# Recognition of a Rap1a immunity protein domain by a nanobody

The target is a Rap1a immunity protein domain-containing protein from Sphingomonadaceae.

Target sequence: MTRNWWTALFAAAALAPTGALAQDETPSDMQGLALLTSCRAGESGCGAYLQGIVDMMIAQQSVCNPPRYNRHRLRTAYVRWAEVNTYFHDKHMMAGAERAMSETWPCPSNSPR

Starting nanobody sequence: QVQLQESGGGLVQPGGSLRLSCAASGFKFRRYEMYWVRQAPEKGLEWVSTIFPIFTISYYKDSVKGRFTVSRDNAKNTLYLQMNSLKPEDAAQYYCARRFPGGDYIEYRGQGTQVTVSS

The target site combines nonpolar helical residues, including Ile53, Met56, Met57 and Met94, with the charged Glu98, Arg99 and Glu103. A loop at Gln61 and the tail from Cys107 to Arg113 also take part. Numbering runs sequentially along each chain, without an antibody scheme. All structures and binding effects described here are computed rather than measured.

Each candidate alters the working design, the best nanobody so far, and is compared with it.

## 1. Arg31Tyr and Tyr59Met

In CDR1, binder Arg31 hydrogen-bonds to target Ser111 and the backbone of Gln61 and Arg113, and rests against Cys107. In CDR2, Tyr59 lies against target Lys91 and Ala95. Together, the changes are predicted to destabilize the complex severely. No reliable pose emerges, and either change could be responsible.

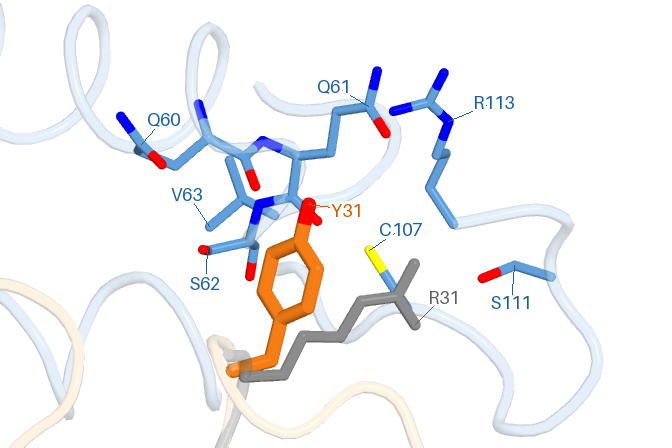
Arg31Tyr is overlaid on the earlier pose near target Gln61, Cys107 and Arg113, with the old side chain gray, the new one orange and target residues blue. Throughout, dashed lines are the polar contacts of just the one model drawn; some don't hold up in repeat predictions, and the text doesn't count them.

## 2. Asp104Tyr

Binder Asp104, in CDR3, only grazes target Arg99. The predicted outcome is a large loss of binding, with no dependable placement of the nanobody. A negative charge near that arginine may matter even with little direct contact.

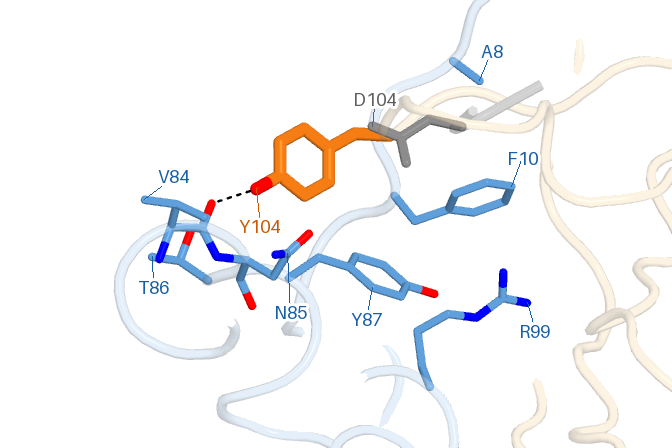
Asp104Tyr is shown with target Phe10, Tyr87 and Arg99.

## 3. Arg30Phe and Asp104Met

Binder Arg30, in CDR1, hydrogen-bonds to target Gln61 and the backbone of Gln60, Gln61 and Arg113, while binder Asp104 sits near target Arg99. Modelled engagement of the target wanes sharply, leaving the pose uncertain. Neither nonpolar replacement can reproduce the original polar chemistry, a plausible reason for their joint cost.

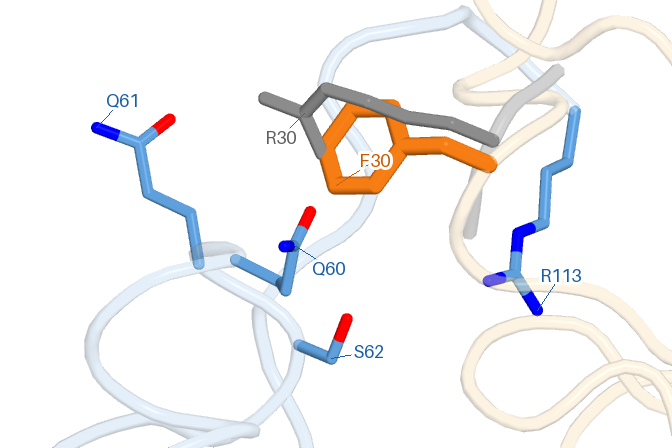
Arg30Phe is shown with target Gln60, Gln61 and Arg113.

## 4. Phe55Val and Ile106Tyr

Binder Phe55, in CDR2, nestles among target Ile53, Met56, Met94 and Glu98, and its backbone hydrogen-bonds to that glutamate. Ile106, in CDR3, touches target Trp6. Swapping in the pair is expected to leave a much weaker binder. No clear pose results. Valine may underfill the nonpolar patch, but its effect cannot be separated from the tyrosine's.

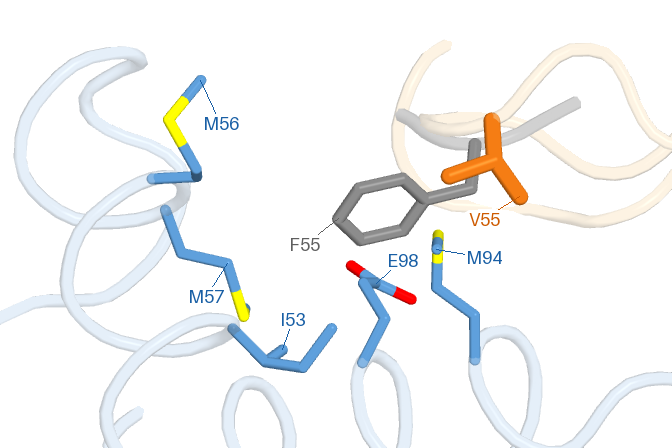
Phe55Val is shown with target Ile53, Met56 and Met94.

## 5. Arg31Lys

This change keeps a positive charge where binder Arg31 links target Gln61 with the tail. It greatly destabilizes the predicted complex, and the new contacts cannot be assigned. Charge alone appears insufficient: arginine's flat guanidinium group offers a reach and hydrogen-bond geometry that lysine lacks.

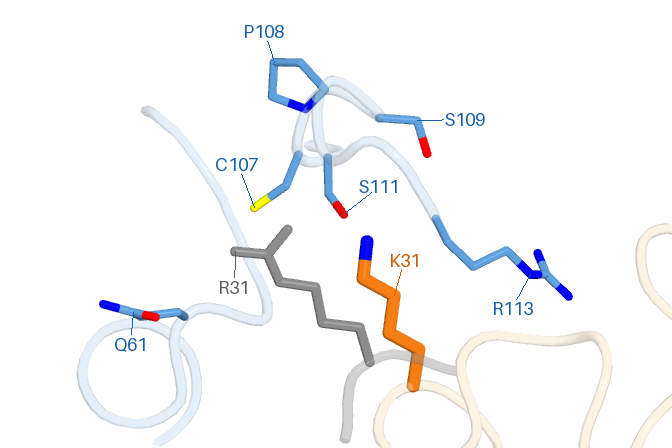
Arg31Lys is shown with target Gln61, Cys107, Ser111 and Arg113.

## 6. Arg99Gly and Phe100Trp

In CDR3, binder Arg99 forms a salt bridge with target Glu103 while lying against the target's own, like-charged Arg99. Binder Phe100 touches target Trp5. The computed outcome is a steep loss of binding, without a trustworthy pose. The missing salt bridge, a more flexible loop or the bulkier ring could each contribute.

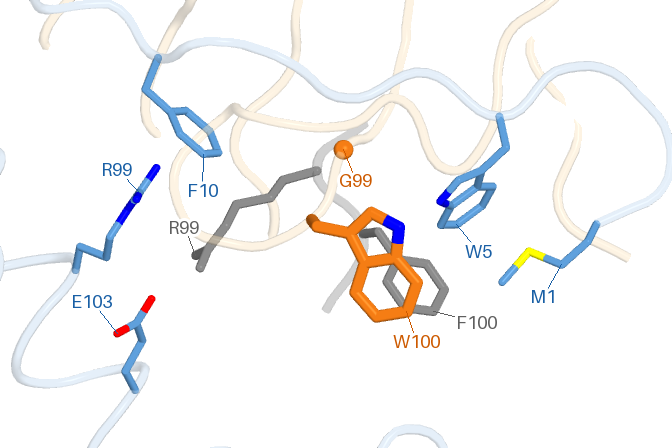
Arg99Gly and Phe100Trp are overlaid on the earlier pose near target Trp5, Arg99 and Glu103.

## 7. Arg99Glu

This change reverses the binder's charge beside target Arg99 and Glu103. Predicted engagement falls drastically, and the pose is unresolved. Any attraction to the target arginine is probably outweighed by turning the Glu103 salt bridge into a repulsion. A like-charge contact has to be judged together with its neighbors.

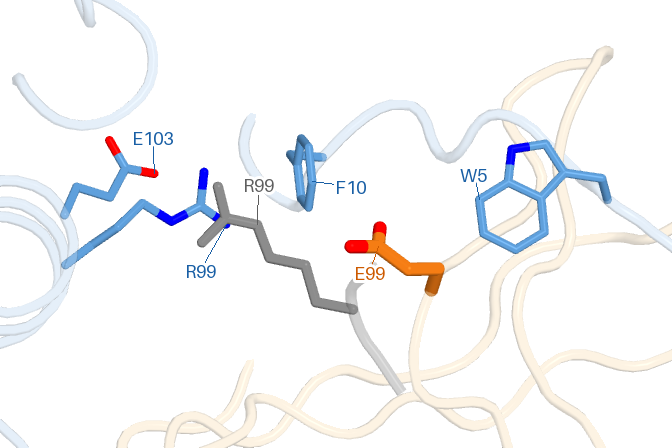
Binder Arg99Glu is overlaid on the earlier pose near target Arg99 and Glu103.

## 8. Ile54Val

Binder Ile54, in CDR2, contacts target Met57, Gln60, Ser62 and Glu98, with a backbone hydrogen bond to Glu98. Swapping in valine yields a stronger predicted binder, which becomes the working design. The pose adjusts, and valine keeps these contacts except Ser62. Trimming one carbon while preserving the branched, nonpolar shape may let the loop seat more comfortably.

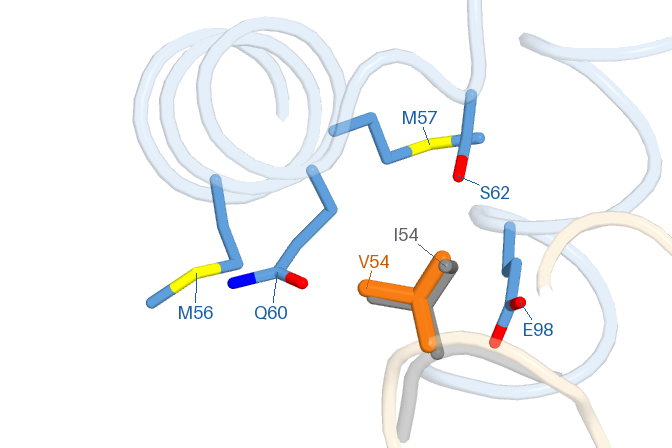
Ile54Val is shown with target Met57, Gln60, Ser62 and Glu98.

## 9. Lys28Thr and Glu107Asp

In the working design, CDR1's Lys28 merely brushes target Ser111, Pro112 and Arg113, and CDR3's Glu107 has no lasting contact. The pair stabilizes the modelled complex, and both changes are carried forward. Binder Thr28 skims target Ser111, binder Asp107 remains unengaged, and binder Ile57 loses its contact with target His92. These contacts do not explain the gain.

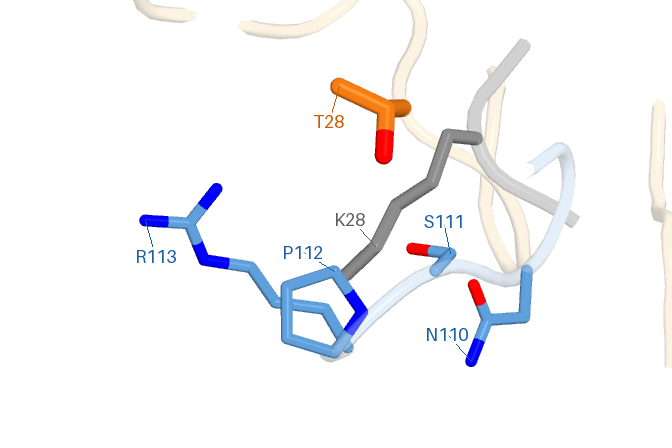
Lys28Thr is shown with target Ser111, Pro112 and Arg113.

## 10. Pro53Arg and Val54Asn

Binder Pro53 rests on target Glu98, and binder Val54 touches target Met57 and Glu98. The predicted outcome is a major loss of binding, with no credible pose. Removing proline's constraint while making its neighbor polar may disturb the CDR2 backbone that hydrogen-bonds to the glutamate.

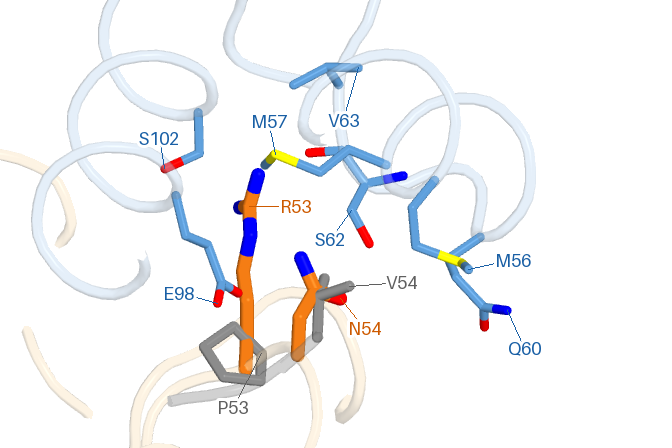
Pro53Arg and Val54Asn are overlaid on the earlier pose near target Met57, Gln60 and Glu98.

## 11. Phe55Tyr

This change adds a hydroxyl to the binder ring lying among target Ile53, Met56, Met94 and Glu98. Computed engagement wanes greatly. In a shifted pose, tyrosine keeps those contacts and hydrogen-bonds to the backbone of target Ile53, while binder Ile57 regains target His92. The new bond probably fails to repay the cost of stripping water from the hydroxyl and fitting it into nonpolar surroundings.

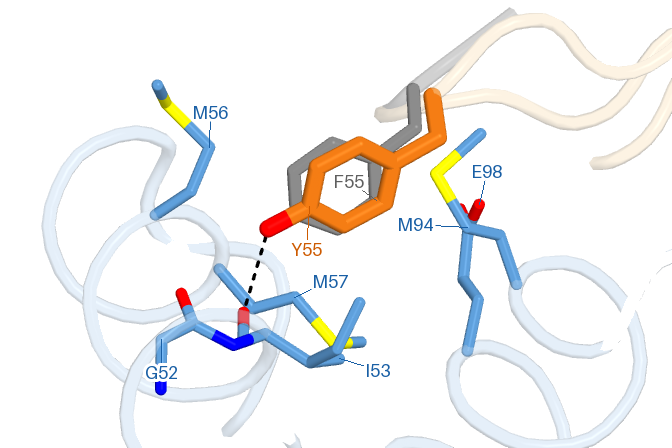
Phe55Tyr is shown with target Ile53, Met56, Met94 and Glu98.

## 12. Arg31Ser

Binder Arg31 now hydrogen-bonds to the backbone of target Gln61 and leans on Cys107. Swapping in serine is expected to leave a far weaker binder. The nanobody shifts, and serine bonds to the backbone of target Gln60 and Gln61 and touches Ser62. The Cys107 contact disappears, suggesting that local hydrogen bonds cannot replace arginine's reach to the tail.

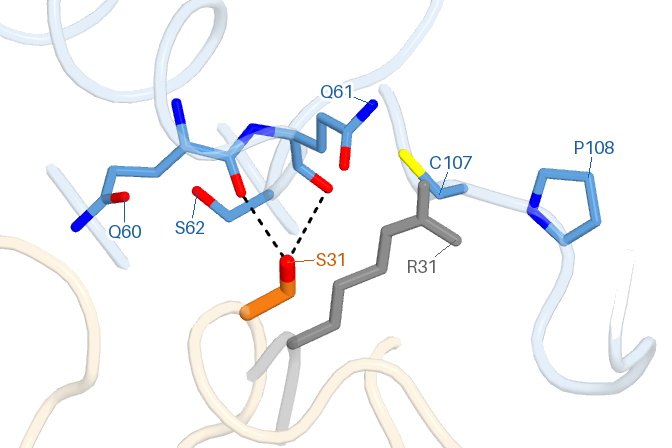
Arg31Ser is shown with target Gln60, Gln61, Ser62 and Cys107.

## 13. Thr50Met

Binder Thr50, in CDR2, makes no persistent contact with the target. Methionine here stabilizes the predicted complex and joins the working design. The pose moves, yet the new side chain also lacks a steady partner. An indirect effect on the binding loops is possible, but the contacts leave the result unexplained.

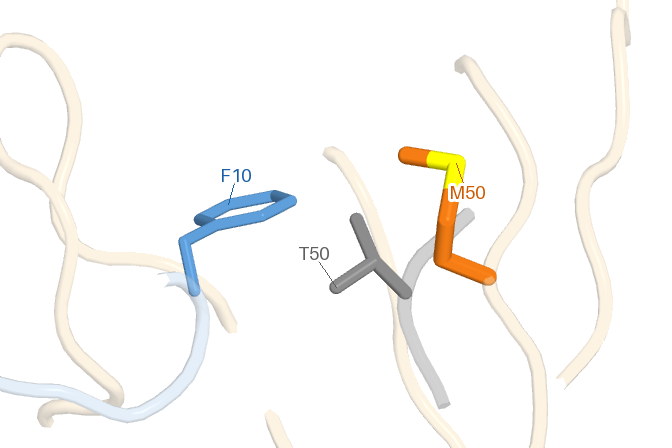
Thr50Met is shown with target Phe10.

## 14. Arg31Tyr and Phe55Tyr

Binder Arg31 engages target Gln61, Cys107 and Arg113, while the patch around binder Phe55 now includes target Met57. The modelled outcome is a large loss of binding, and no pose can be trusted. This agrees with the cost of Phe55Tyr alone, although losing the arginine may add to it.

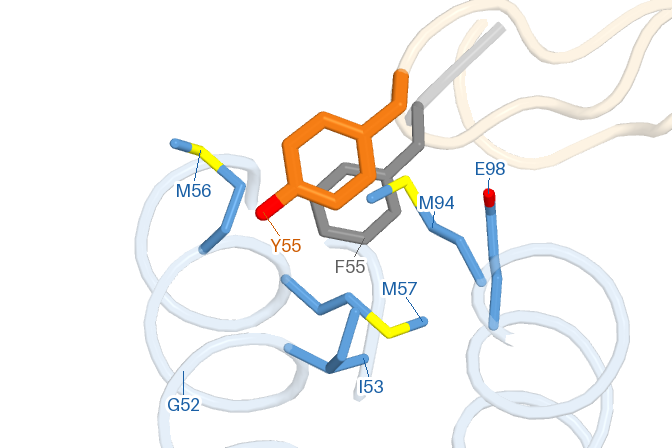
Phe55Tyr is overlaid on the earlier pose near target Ile53, Met57 and Met94.

## 15. Arg31Asp

A short acid replaces the binder arginine that bonds to the backbone of target Gln61 and Arg113. Predicted engagement drops steeply, with no well-defined pose. Aspartate cannot ordinarily donate hydrogen bonds to backbone carbonyls. With lysine and serine also faring poorly, the position seems to need arginine's combination of length and donor groups.

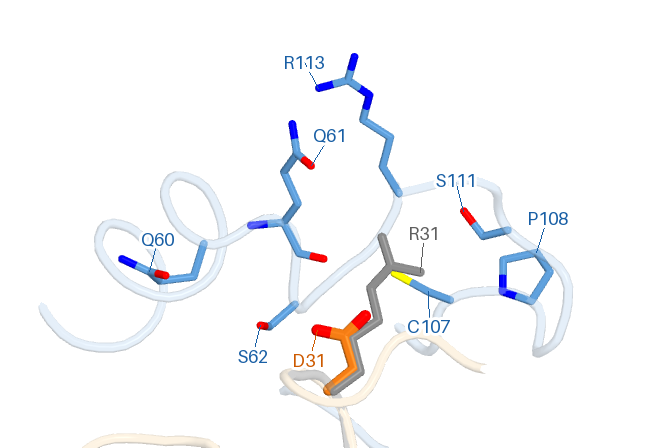
Arg31Asp is overlaid on the earlier pose near target Gln61, Cys107 and Arg113.

## 16. Thr28His and Phe55Ala

Binder Thr28 lightly touches target Ser111 and Arg113, whereas binder Phe55 covers the methionine-rich patch. Swapping in both changes gives a much weaker predicted binder. In the altered pose, His28 grazes target Pro112, and Ala55 keeps only target Met94 and the backbone bond to Glu98. Binder Arg31 gains packing against target Gln61 and Ser62, and binder Val54 against target Met56. Loss of the ring is the likelier cause, though this candidate does not isolate it.

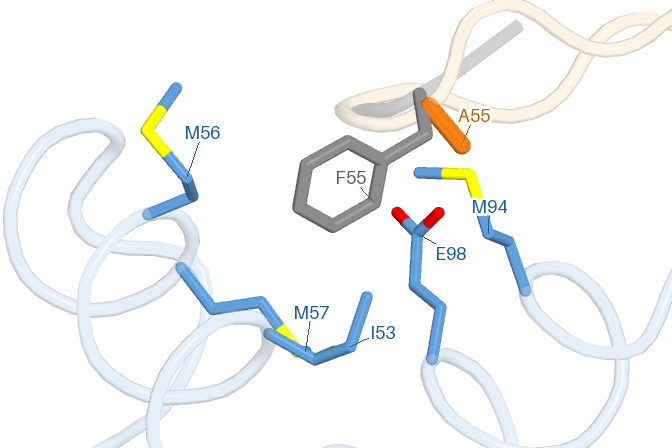
Phe55Ala is shown with target Ile53, Met56, Met57 and Met94.

## 17. Tyr35Ala and Val54Leu

Binder Tyr35, in CDR1, has marginal contact with target Leu9, Phe10 and Arg99, and binder Val54 fits against target Met57, Gln60 and Glu98. The pair destabilizes the computed complex. As the pose shifts, Ala35 has no steady partner, and Leu54 gains target Met56 but stops packing against Glu98, though its backbone bond survives. Leucine's shape or the missing tyrosine ring may account for the decline.

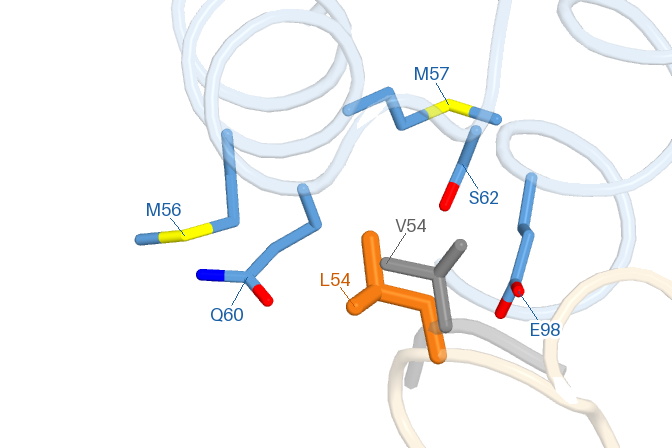
Val54Leu is shown with target Met56, Met57, Gln60 and Glu98.

## 18. Phe55Leu

An aliphatic side chain replaces the binder ring that contacts target Ile53, Met56, Met57, Met94 and Glu98. The predicted outcome is a heavy loss of binding. The nanobody repositions, and leucine loses target Met56 and Met57 while keeping the rest. Hydrophobicity apparently is not enough without the ring's breadth.

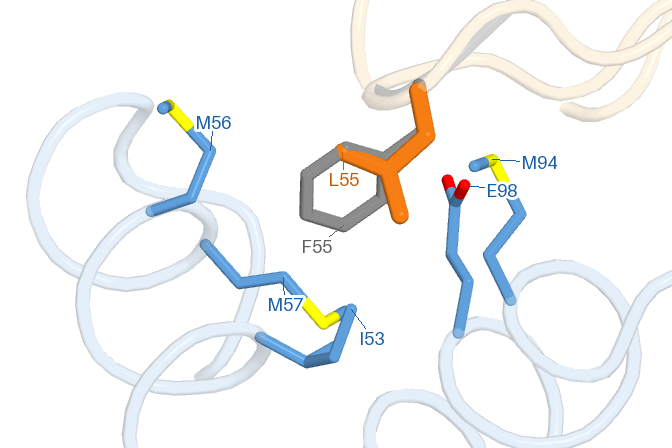
Phe55Leu is shown with target Ile53, Met56, Met57 and Met94.

## 19. Phe55Tyr

The hydroxyl is again added to binder Phe55 in its methionine-rich patch, now as a lone change with binder Met50 present. Modelled engagement wanes sharply, this time without a reliable pose. The preference for phenylalanine thus appears to hold with either residue at position 50.

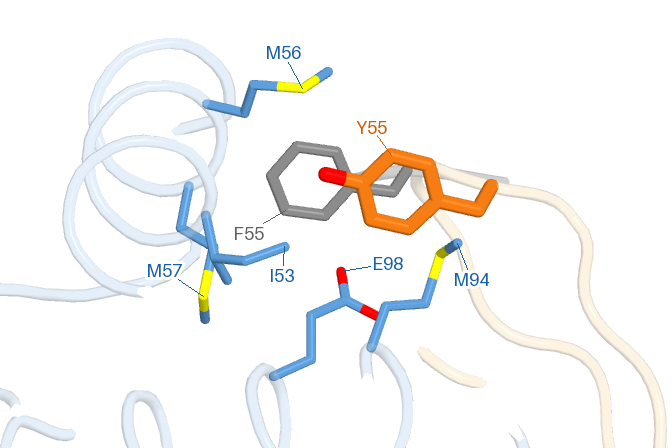
Phe55Tyr is shown with target Ile53, Met56, Met57 and Glu98.

## What the target asks of a binder

The best design is candidate 13, which carries Lys28Thr, Thr50Met, Ile54Val and Glu107Asp and is predicted to bind far better than the start.

Final sequence: QVQLQESGGGLVQPGGSLRLSCAASGFTFRRYEMYWVRQAPEKGLEWVSMIFPVFTISYYKDSVKGRFTVSRDNAKNTLYLQMNSLKPEDAAQYYCARRFPGGDYIDYRGQGTQVTVSS

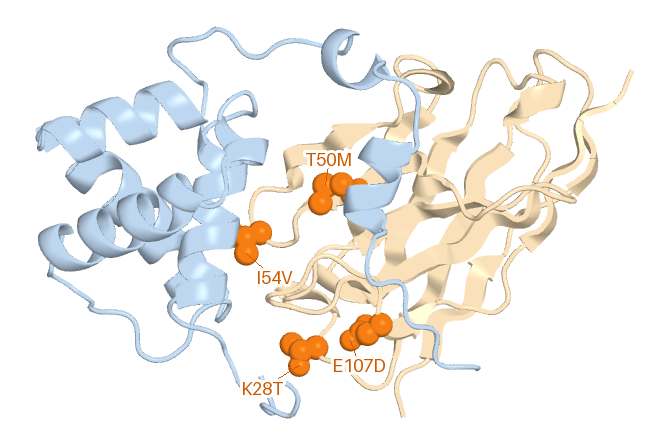
The final complex shows the target in pale blue and the binder in pale orange, with side chains that differ from the start as orange spheres.

The predictions favor a nonpolar CDR2 against the target helices. Binder position 55 prefers phenylalanine, and position 54 a compact valine, both with backbone bonds to target Glu98. Binder Phe52, Pro53, Ile57 and Tyr59 extend this surface. In CDR1, arginine is favored at 31 to link the target's Gln61 loop with its tail, and binder Arg30 makes similar bonds, though it is never changed alone.

Around this core, the confidently modelled final interface pairs binder Glu33 and Asp104 with target Arg99, and binder Arg99 with target Glu103. Binder Met50 and the combination of Thr28 and Asp107 are also favored, for reasons the contacts do not reveal.

The predictions argue against shrinking or hydroxylating the binder's ring at 55, replacing its arginine at 31 even with lysine, reversing its charge at 99, or trading its acid at 104 for a bulky neutral side chain.